# A nanobody against a GNAT family N-acetyltransferase, change by change

The surface this nanobody covers is mostly helical, bordered by a short loop and by the strand at the start of the target's chain. The target is a GNAT family N-acetyltransferase, and this patch mixes charged side chains with small and hydrophobic ones.

Target sequence: MTTINIVKTKDLPLSEVLELYRAVEWHVYTKDPDILVRALEGSSTLVAAHDGQTLVGLARVISDGASICYLQDVLVRPSHHRRGIGRALAERALEQYPHVRQKVLITDDEPKQKAFYEALGYTQTEEFQGGSVRAFIRFD

Starting nanobody: QVQLQESGGGLVQAGGSLRLSCAASGSDVSKNAVTWYRQAPGKQREWVATMGTKGEIYYASSVEGRFTLSRDNAKNTVYLQMNSLKPEDTAVYYCNLWEGDEDYWGQGTQVTVSS

Structure prediction before any mutation:
């Protein structure tokens, strides 16, 4: 049975986290585990999914708790896809921030990603009807 | 074509119970995640509960212990049993089914909980 829980970084063995990130092929994080540890420790909310003792999913939010909430990671092992785990992880994370007005994320331009985040209540910036907005990004 | 039909809403006094149904056609509730959401007037849509394909069930904190999901595969229907209802549970309840790259939504069913 797969469960989801809000966790602290200390509750996640590094080896389990690395296996999860490798399973989803996010190699930038697994090549430098110190960066991953710092990212997790700096996150405002972590939600973990476990199948028994195995970490099978994670959602990660960065927020000031008041004005902005950035949904950074939603990952689920490929072996556990199509079970509603990703939806439940993201929703449990976001329900911690009901009073935070600005909710933001960046994702690939794929129909699957668009549908997933629209069900969570997000809107692509070019389709946003609440006013004229633009996103600016910089990768170094 | 996937279609979802919610039913079972109504007016109930606080402390009462209702059972909502989400009947699907064109898709199999045993093979796709089904989620209930709710939306009160003037508020953002709020997650209620998700049923995964292997029978995983996840509840929002606000309803855990009071609401129960179940599924009847023969009827291709997901149920939301709502017990110990409170006025703050008043909303239109929507079911959502995620198949492939698409979300499908029902039209919603009104639940009104009076004090």

Residues are numbered sequentially along each chain, not by an antibody scheme. All structures and binding outcomes here come from computational prediction, not from measurement. Each design alters the working design, meaning the best one so far, and is compared with it. Changes are always in the binder.

## Design 1: Tyr58Leu

Binder Tyr58, in CDR2, hydrogen-bonds to the backbone of target Thr2 and rests against Thr3, Ile4 and Ala88. With leucine in its place, the nanobody is predicted to bind far worse. No reliable binding pose emerges, so there are no new contacts to interpret. Leucine may be too short to cover the surface that the flat ring spans. The starting sequence remains the working design.

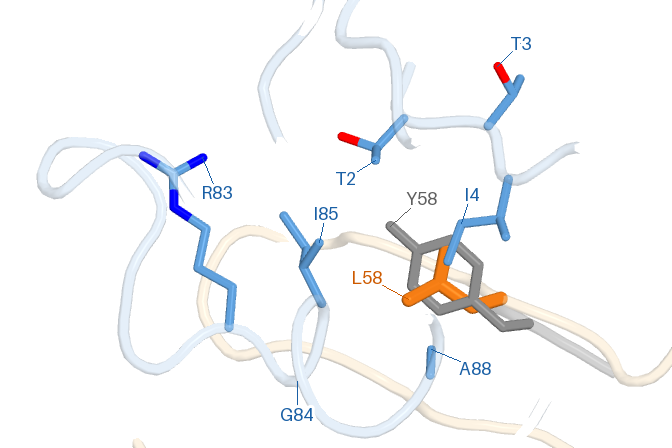
Tyr58Leu near target Thr2, Ile4 and Ala88, with the old side chain in gray, the new one in orange and target residues in blue. Each close-up shows one of several predicted models, with close polar atoms joined by dashes; a bond that most other predictions lack is treated as absent in the text.

## Design 2: Tyr58Phe

Phenylalanine keeps the ring that lies on target Thr3, Ile4 and Ala88 but lacks the hydroxyl available for bonding to Thr2. Predicted affinity rises. Phe58 retains the packing, leans on Thr2 and also reaches target Ile85. A buried hydroxyl must give up its water and hold a particular geometry, so a plain ring probably settles more easily into this largely nonpolar site. Phe58 is carried forward.

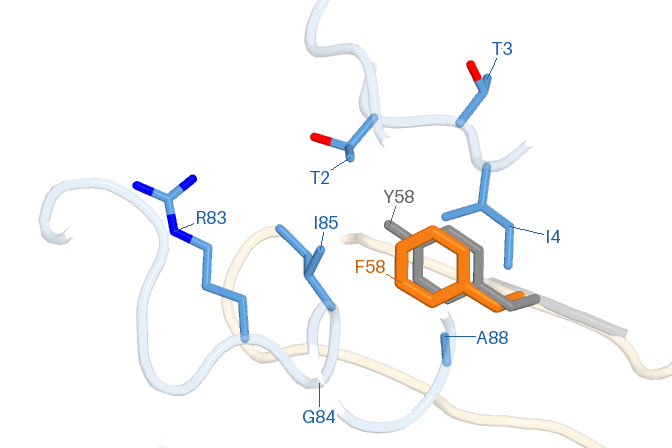
Tyr58Phe among target Thr2, Thr3, Ile4, Ile85 and Ala88.

## Design 3: Lys54Glu

Lys54 in CDR2 lies against target Arg83, and glutamate reverses its charge. This design is predicted to bind better. Glu54 still packs on Arg83 without forming a salt bridge, while binder Trp47 gains contact with target Arg92 and binder Asp101 pairs with target Arg82. The likely benefit is electrostatic, since a positive charge beside an arginine has become a negative one. Glu54 joins the working design.

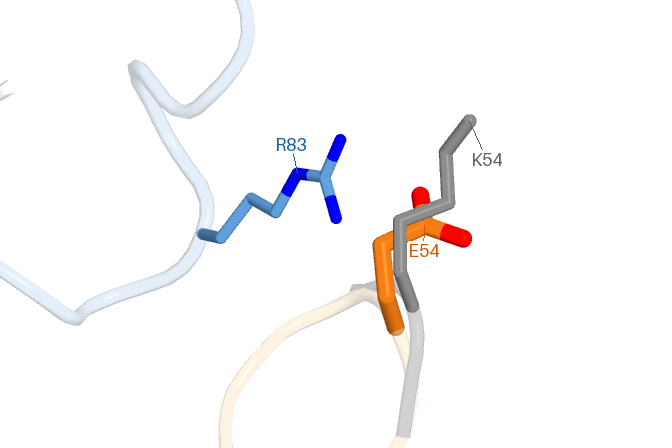
Lys54Glu beside target Arg83.

## Design 4: Glu99Trp

Glu99, in CDR3, has no consistent contact with the target. Placing tryptophan here is expected to reduce affinity sharply. Trp99 makes no lasting contact either, so the contacts do not explain the result. The large ring might disturb the loop, or the lost negative charge might matter at a distance. Glu99 stays.

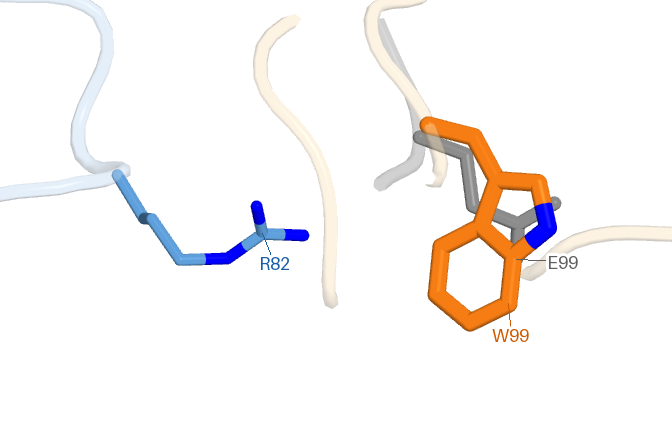
Glu99Trp, with target Arg82 nearby.

## Design 5: Phe58Tyr

Binder Phe58 covers target Thr2, Thr3, Ile4, Ile85 and Ala88, and this change restores its hydroxyl with Glu54 now present. Predicted affinity falls steeply. Tyr58 regains the hydrogen bond to the Thr2 backbone but loses Thr3 and Ile85, and binder Asp101 no longer pairs with target Arg82. The bond appears to hold the ring where it packs less well. The working design keeps Phe58.

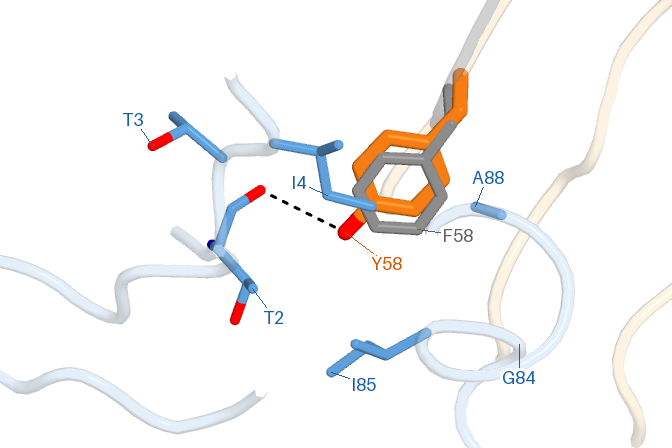
Phe58Tyr near target Thr2, Thr3, Ile4, Ile85 and Ala88.

## Design 6: Asp101Met

In CDR3, Asp101 forms a salt bridge with target Arg82 and touches Lys112. Substituting methionine is predicted to diminish binding greatly. Met101 packs on target Pro111 and Lys112, and binder Asp103 picks up target Ala119, but the salt bridge is gone. Between an arginine and a lysine, a negative charge seems to be worth more than added hydrophobic contact. Asp101 is retained.

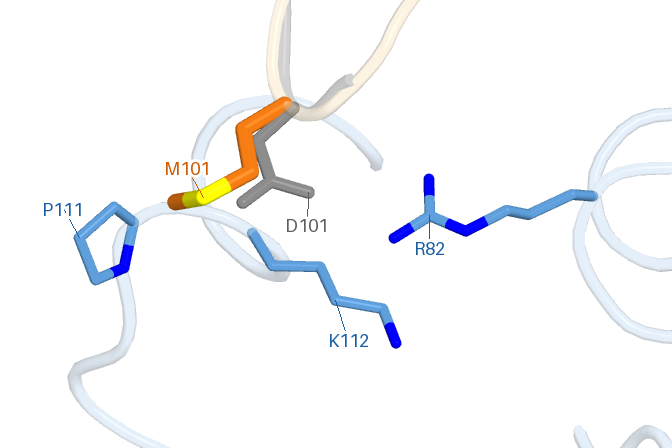
Asp101Met with target Arg82, Pro111 and Lys112.

## Design 7: Gly100Tyr

Gly100, also in CDR3, hydrogen-bonds through its backbone to target Arg82. With tyrosine here, predicted affinity decreases. The hydrogen bond disappears, and Tyr100 only grazes Arg82. Accommodating the ring may shift the loop's backbone away from its partner. The change is not kept.

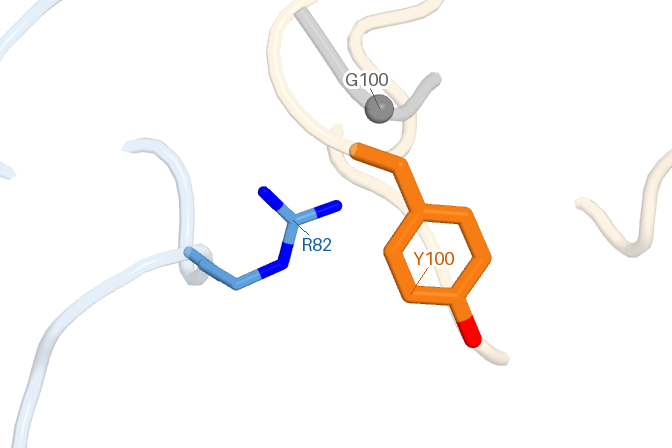
Gly100Tyr beside target Arg82.

## Design 8: Gly100Trp

The same glycine, with its backbone bond to target Arg82, now becomes tryptophan. The resulting nanobody is predicted to bind much worse. Trp100 does lie against Arg82, but the backbone bond is again missing. Bulky aromatic rings seem to fit this part of the loop poorly, even when they reach the target. Gly100 remains.

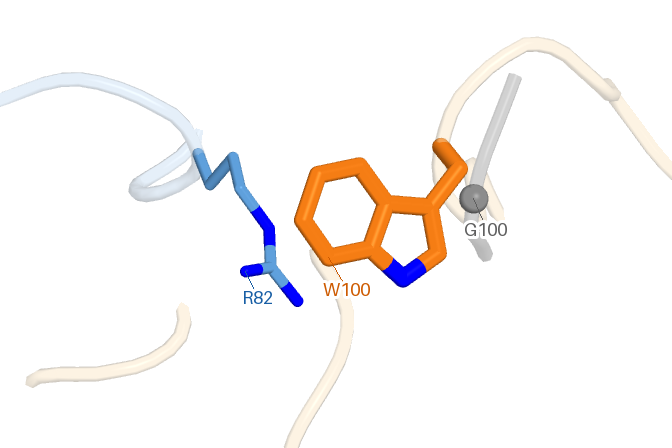
Gly100Trp beside target Arg82.

## Design 9: Ala33Pro

Ala33 in CDR1 makes only slight contact with target Gly84. Replacing it with proline is expected to enhance affinity. Pro33 packs on both Arg83 and Gly84, and binder Glu56 reaches target Ile85. The gain comes despite the loss of binder Asn96's hydrogen bond to target Arg87 and of the salt bridge between Asp101 and Arg82. Proline's compact ring plausibly fills the space beside the target's loop while stiffening CDR1. Pro33 is carried forward.

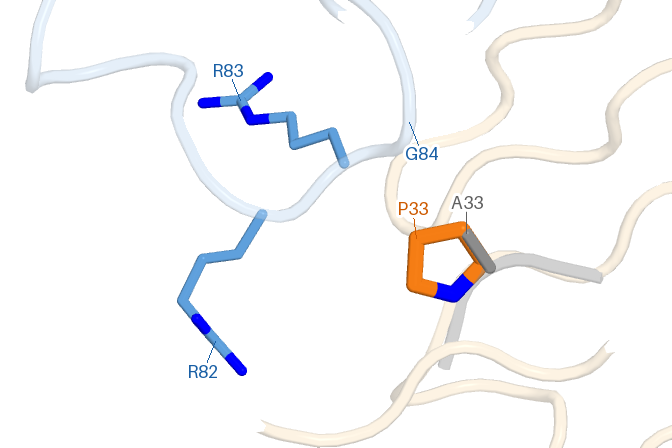
Ala33Pro facing target Arg82, Arg83 and Gly84.

## Design 10: Lys31Asp

Lys31 is a CDR1 residue with no stable target contact, and aspartate reverses its charge. Predicted affinity is essentially unchanged. Asp31 also stays clear of the target. Compared with position 54, this suggests that reversing a charge helps mainly when it lies close to a charged partner. The working design keeps Lys31.

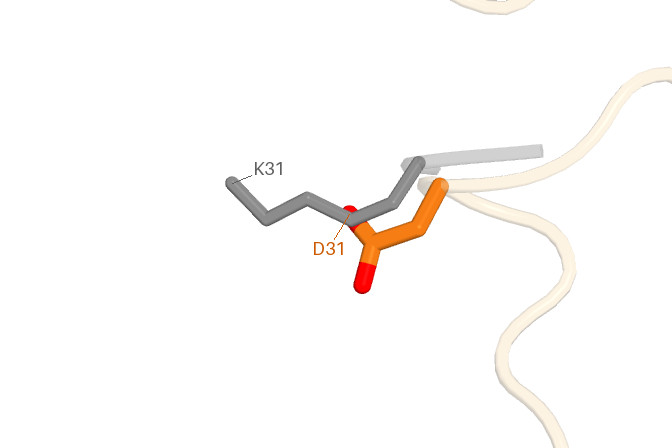
Lys31Asp, with no target residue close enough to be drawn.

## Design 11: Phe58Tyr

With Pro33 in place, tyrosine again replaces Phe58, which packs on target Thr2, Thr3, Ile4, Ile85 and Ala88. Predicted affinity falls. Tyr58 bonds to the Thr2 backbone and keeps Thr3 this time, but still misses Ile85. Binder Trp47 also loses target Ala88, and binder Glu56 loses Ile85. In each background tried, the hydroxyl seems to cost more in packing than its hydrogen bond repays. Phe58 stays.

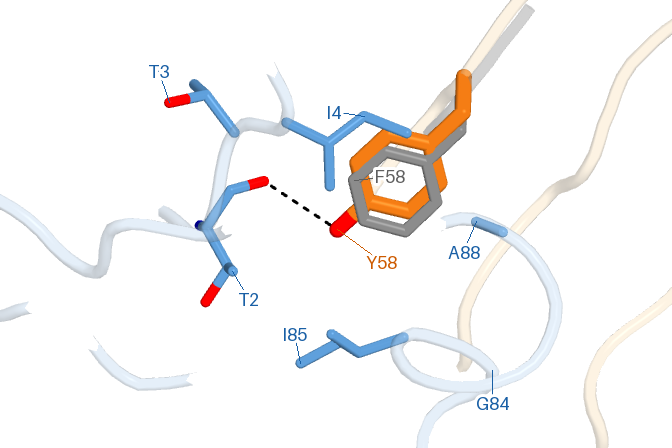
Phe58Tyr with target Thr2, Thr3, Ile4, Ile85 and Ala88.

## Design 12: Trp98Glu + Asp103Glu

Both of these CDR3 residues meet target Arg87: Trp98 at this stage packs against it, and Asp103 forms a salt bridge with it. Together, the changes are predicted to boost binding. Glu98 keeps the packing and adds a salt bridge to Arg87, while the longer Glu103 holds its own bridge and reaches target Ala115. Binder Thr35 and Tyr37 also engage Arg87 and Pro33 gains target Arg82, although Glu56 loses target Ile85.

An arginine's guanidinium group can serve several partners at once, so surrounding it with carboxylates is a plausible source of the gain. Neither change is tested alone, so the credit belongs to the pair. Both enter the working design.

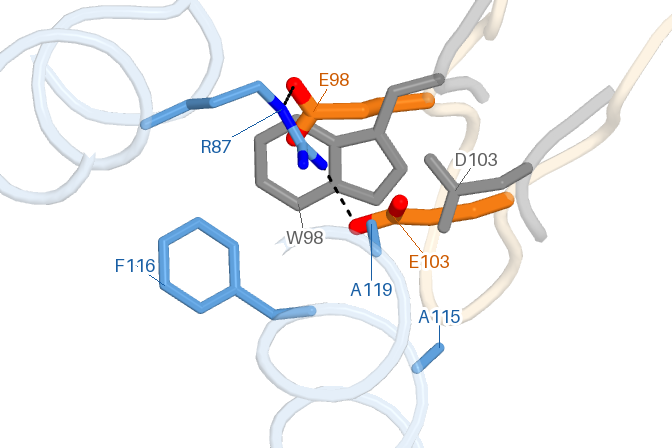
Trp98Glu + Asp103Glu with target Arg87, Ala115, Phe116 and Ala119.

## Design 13: Phe58Met

Methionine offers a flexible hydrophobic chain in place of the ring that spans target Thr2, Thr3, Ile4, Ile85 and Ala88. Predicted affinity decreases markedly. Met58 holds only Ile4 and Ala88, though binder Glu56 now touches target Thr2. Hydrophobicity alone is apparently not enough, and the site seems to need a broad, flat side chain. Phe58 is retained.

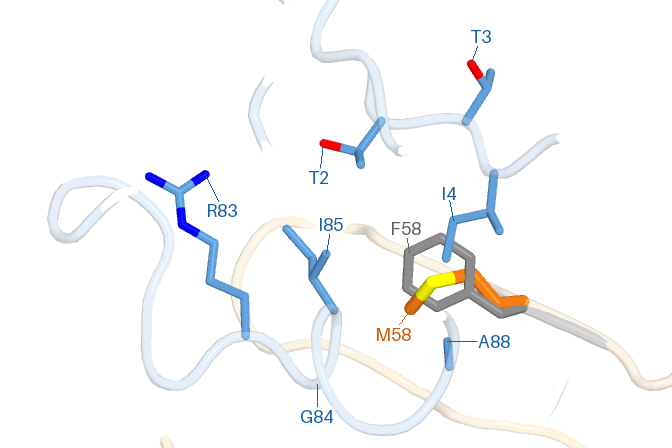
Phe58Met near target Thr2, Thr3, Ile4, Ile85 and Ala88.

## Design 14: Thr53Trp

Thr53 in CDR2 just brushes target Arg82 and Arg83. With tryptophan, the nanobody is predicted to bind about as well as before. Trp53 packs on both arginines and makes a backbone-to-backbone hydrogen bond with Arg82. Binder Glu54 trades its packing on Arg83 for a salt bridge and Phe58 gains target Gly84, but Pro33 loses Arg83 and Gly84. The gains and losses may simply cancel. Thr53 stays.

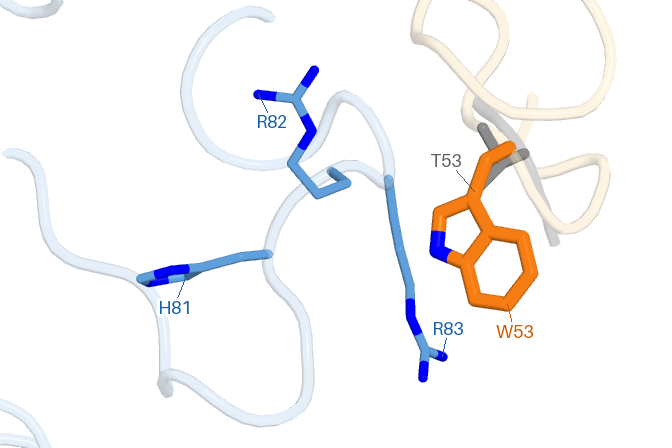
Thr53Trp near target His81, Arg82 and Arg83.

## Design 15: Phe58Leu + Glu103Asn

This design replaces Phe58, which covers the target's first strand along with Ile85 and Ala88, and Glu103, which pairs with target Arg87 and touches Ala115. The combination is expected to reduce affinity. Leu58 contacts only Ile4 and Ala88, while Asn103 makes neutral hydrogen bonds to Arg87 and the Ala115 backbone. Binder Glu56 gains target Thr2 and Ile85, and Glu64 pairs with target Arg92, but Pro33 loses Arg82 and Glu98 no longer packs on Arg87.

Both the smaller hydrophobic footprint and the lost charge could contribute. Design 1 makes leucine a suspect, but the effect of Asn103 cannot be separated. Neither change is kept.

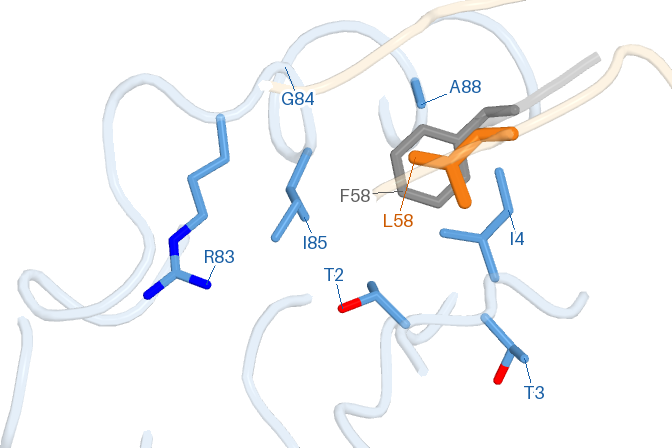
The Phe58Leu change near target Thr2, Thr3, Ile4, Ile85 and Ala88.

## Design 16: Glu99Asp

Binder Glu99 now makes glancing contact with target Arg82, and aspartate shortens it while keeping the charge. Predicted affinity holds about level. Asp99 is just as marginal a neighbor of Arg82. Read alongside Design 4, this suggests that either acid suits a position where a large neutral ring does not. The working design keeps Glu99.

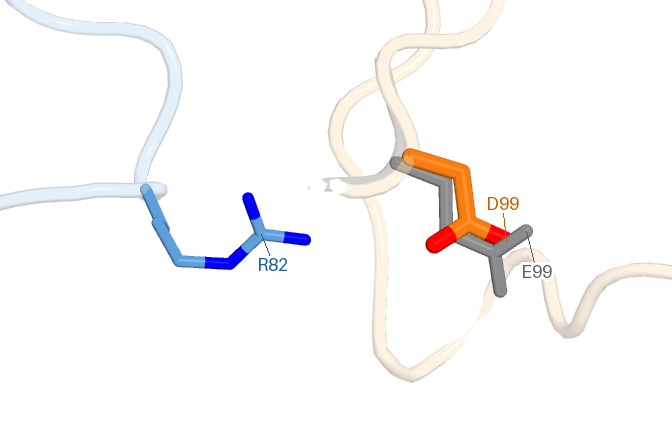
Glu99Asp near target Arg82.

## Design 17: Tyr59Ile + Gly100Arg

Tyr59 in CDR2 hydrogen-bonds through its backbone to target Arg92, while Gly100 at this point only skims target Arg82. Changing both leaves predicted affinity about the same. Ile59 preserves the backbone bond, which needs no particular side chain, and Arg100 makes a backbone bond to Arg82. Binder Thr53 engages target Arg83, Glu56 shifts its packing from Arg83 to target Met1, and Thr50 and Phe58 lose target Gly84 and Thr2, respectively.

Position 100 may therefore tolerate a flexible side chain better than an aromatic ring, although the two changes could be offsetting each other. Neither is carried forward.

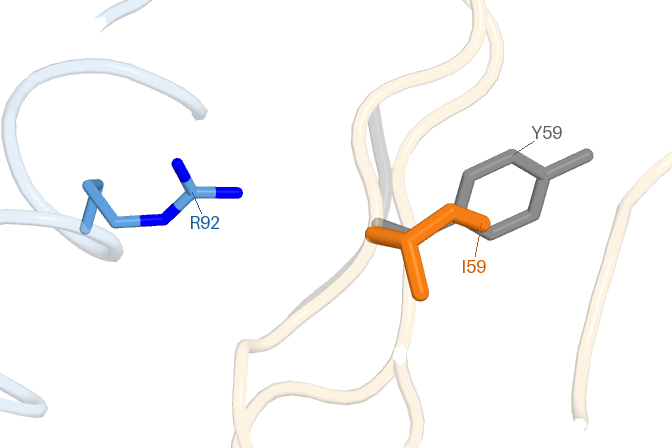
The Tyr59Ile change beside target Arg92.

## Design 18: Pro33Leu + Thr35Ser

In CDR1, Pro33 lies against target Arg82, Arg83 and Gly84, and Thr35 packs on target Arg87. With leucine and serine in these places, the nanobody is predicted to bind far worse. Leu33 touches the same residues as proline, but Ser35 hardly reaches Arg87. Binder Thr50 moves from Gly84 to Arg87, Thr53 bonds to the Arg82 backbone, Phe58 swaps target Thr3 for Gly84, and Tyr37 stops packing on target Glu91.

Losing proline's rigidity, threonine's methyl group or both may unsettle the middle of the interface. The working design keeps Pro33 and Thr35.

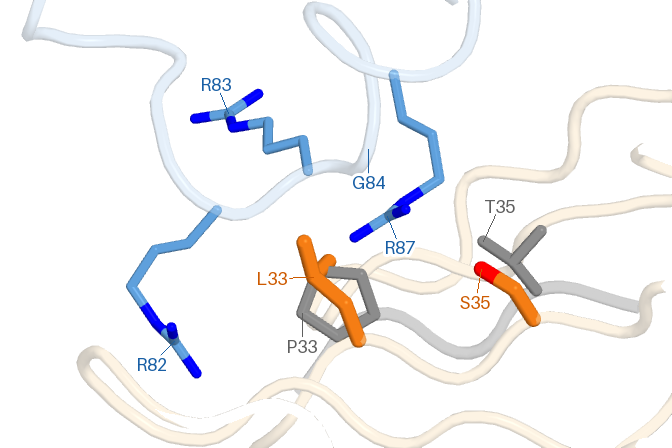
Pro33Leu + Thr35Ser with target Arg82, Arg83, Gly84 and Arg87.

## The final design

The best design overall is Design 12, which carries Ala33Pro + Lys54Glu + Tyr58Phe + Trp98Glu + Asp103Glu. It is predicted to bind far better than the starting nanobody, and its interface is modelled with confidence.

Final nanobody: QVQLQESGGGLVQAGGSLRLSCAASGSDVSKNPVTWYRQAPGKQREWVATMGTEGEIFYASSVEGRFTLSRDNAKNTVYLQMNSLKPEDTAVYYCNLEEGDEEYWGQGTQVTVSS

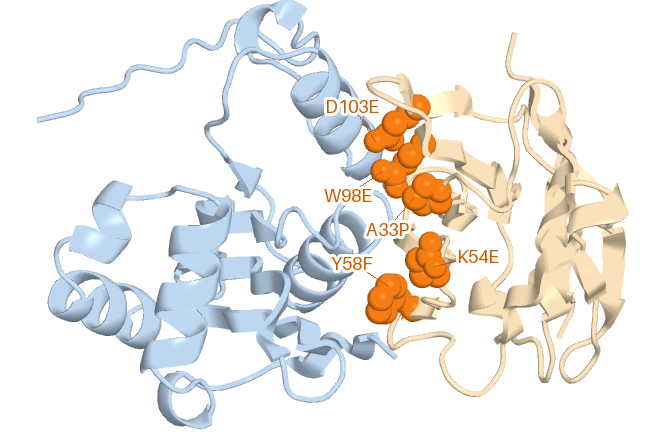
The whole final complex, with the target in pale blue, the binder in pale orange and the side chains that differ from the start as orange spheres.

## What this target wants from a binder

The predictions favor phenylalanine at binder position 58, spread across target Thr2, Thr3, Ile4, Ile85 and Ala88. Designs with tyrosine, leucine or methionine there all fare worse. Against the target's Arg82–Gly84 loop, they favor a compact proline at binder position 33, with Thr35 kept alongside to meet Arg87.

They also favor acidic side chains next to the target's positive charges: binder Glu54 and Glu56 at Arg83, Glu98 and Glu103 together at Arg87, and Asp101 at Lys112. The framework supplies the rest of the modelled interface, with binder Tyr37 at target Arg87 and Glu91, Trp47 on Ala88, Glu91 and Arg92, Ser61 at Glu95, and Arg45 and Trp105 around Ala119. These framework residues are never varied, so their individual importance is untested.

The predictions argue against bulky aromatics at binder positions 99 and 100, a lysine at 54, and exchanging the charge at 101 for hydrophobic contact. Above all, they favor matching shape and charge to each local patch over simply adding size or hydrogen bonds.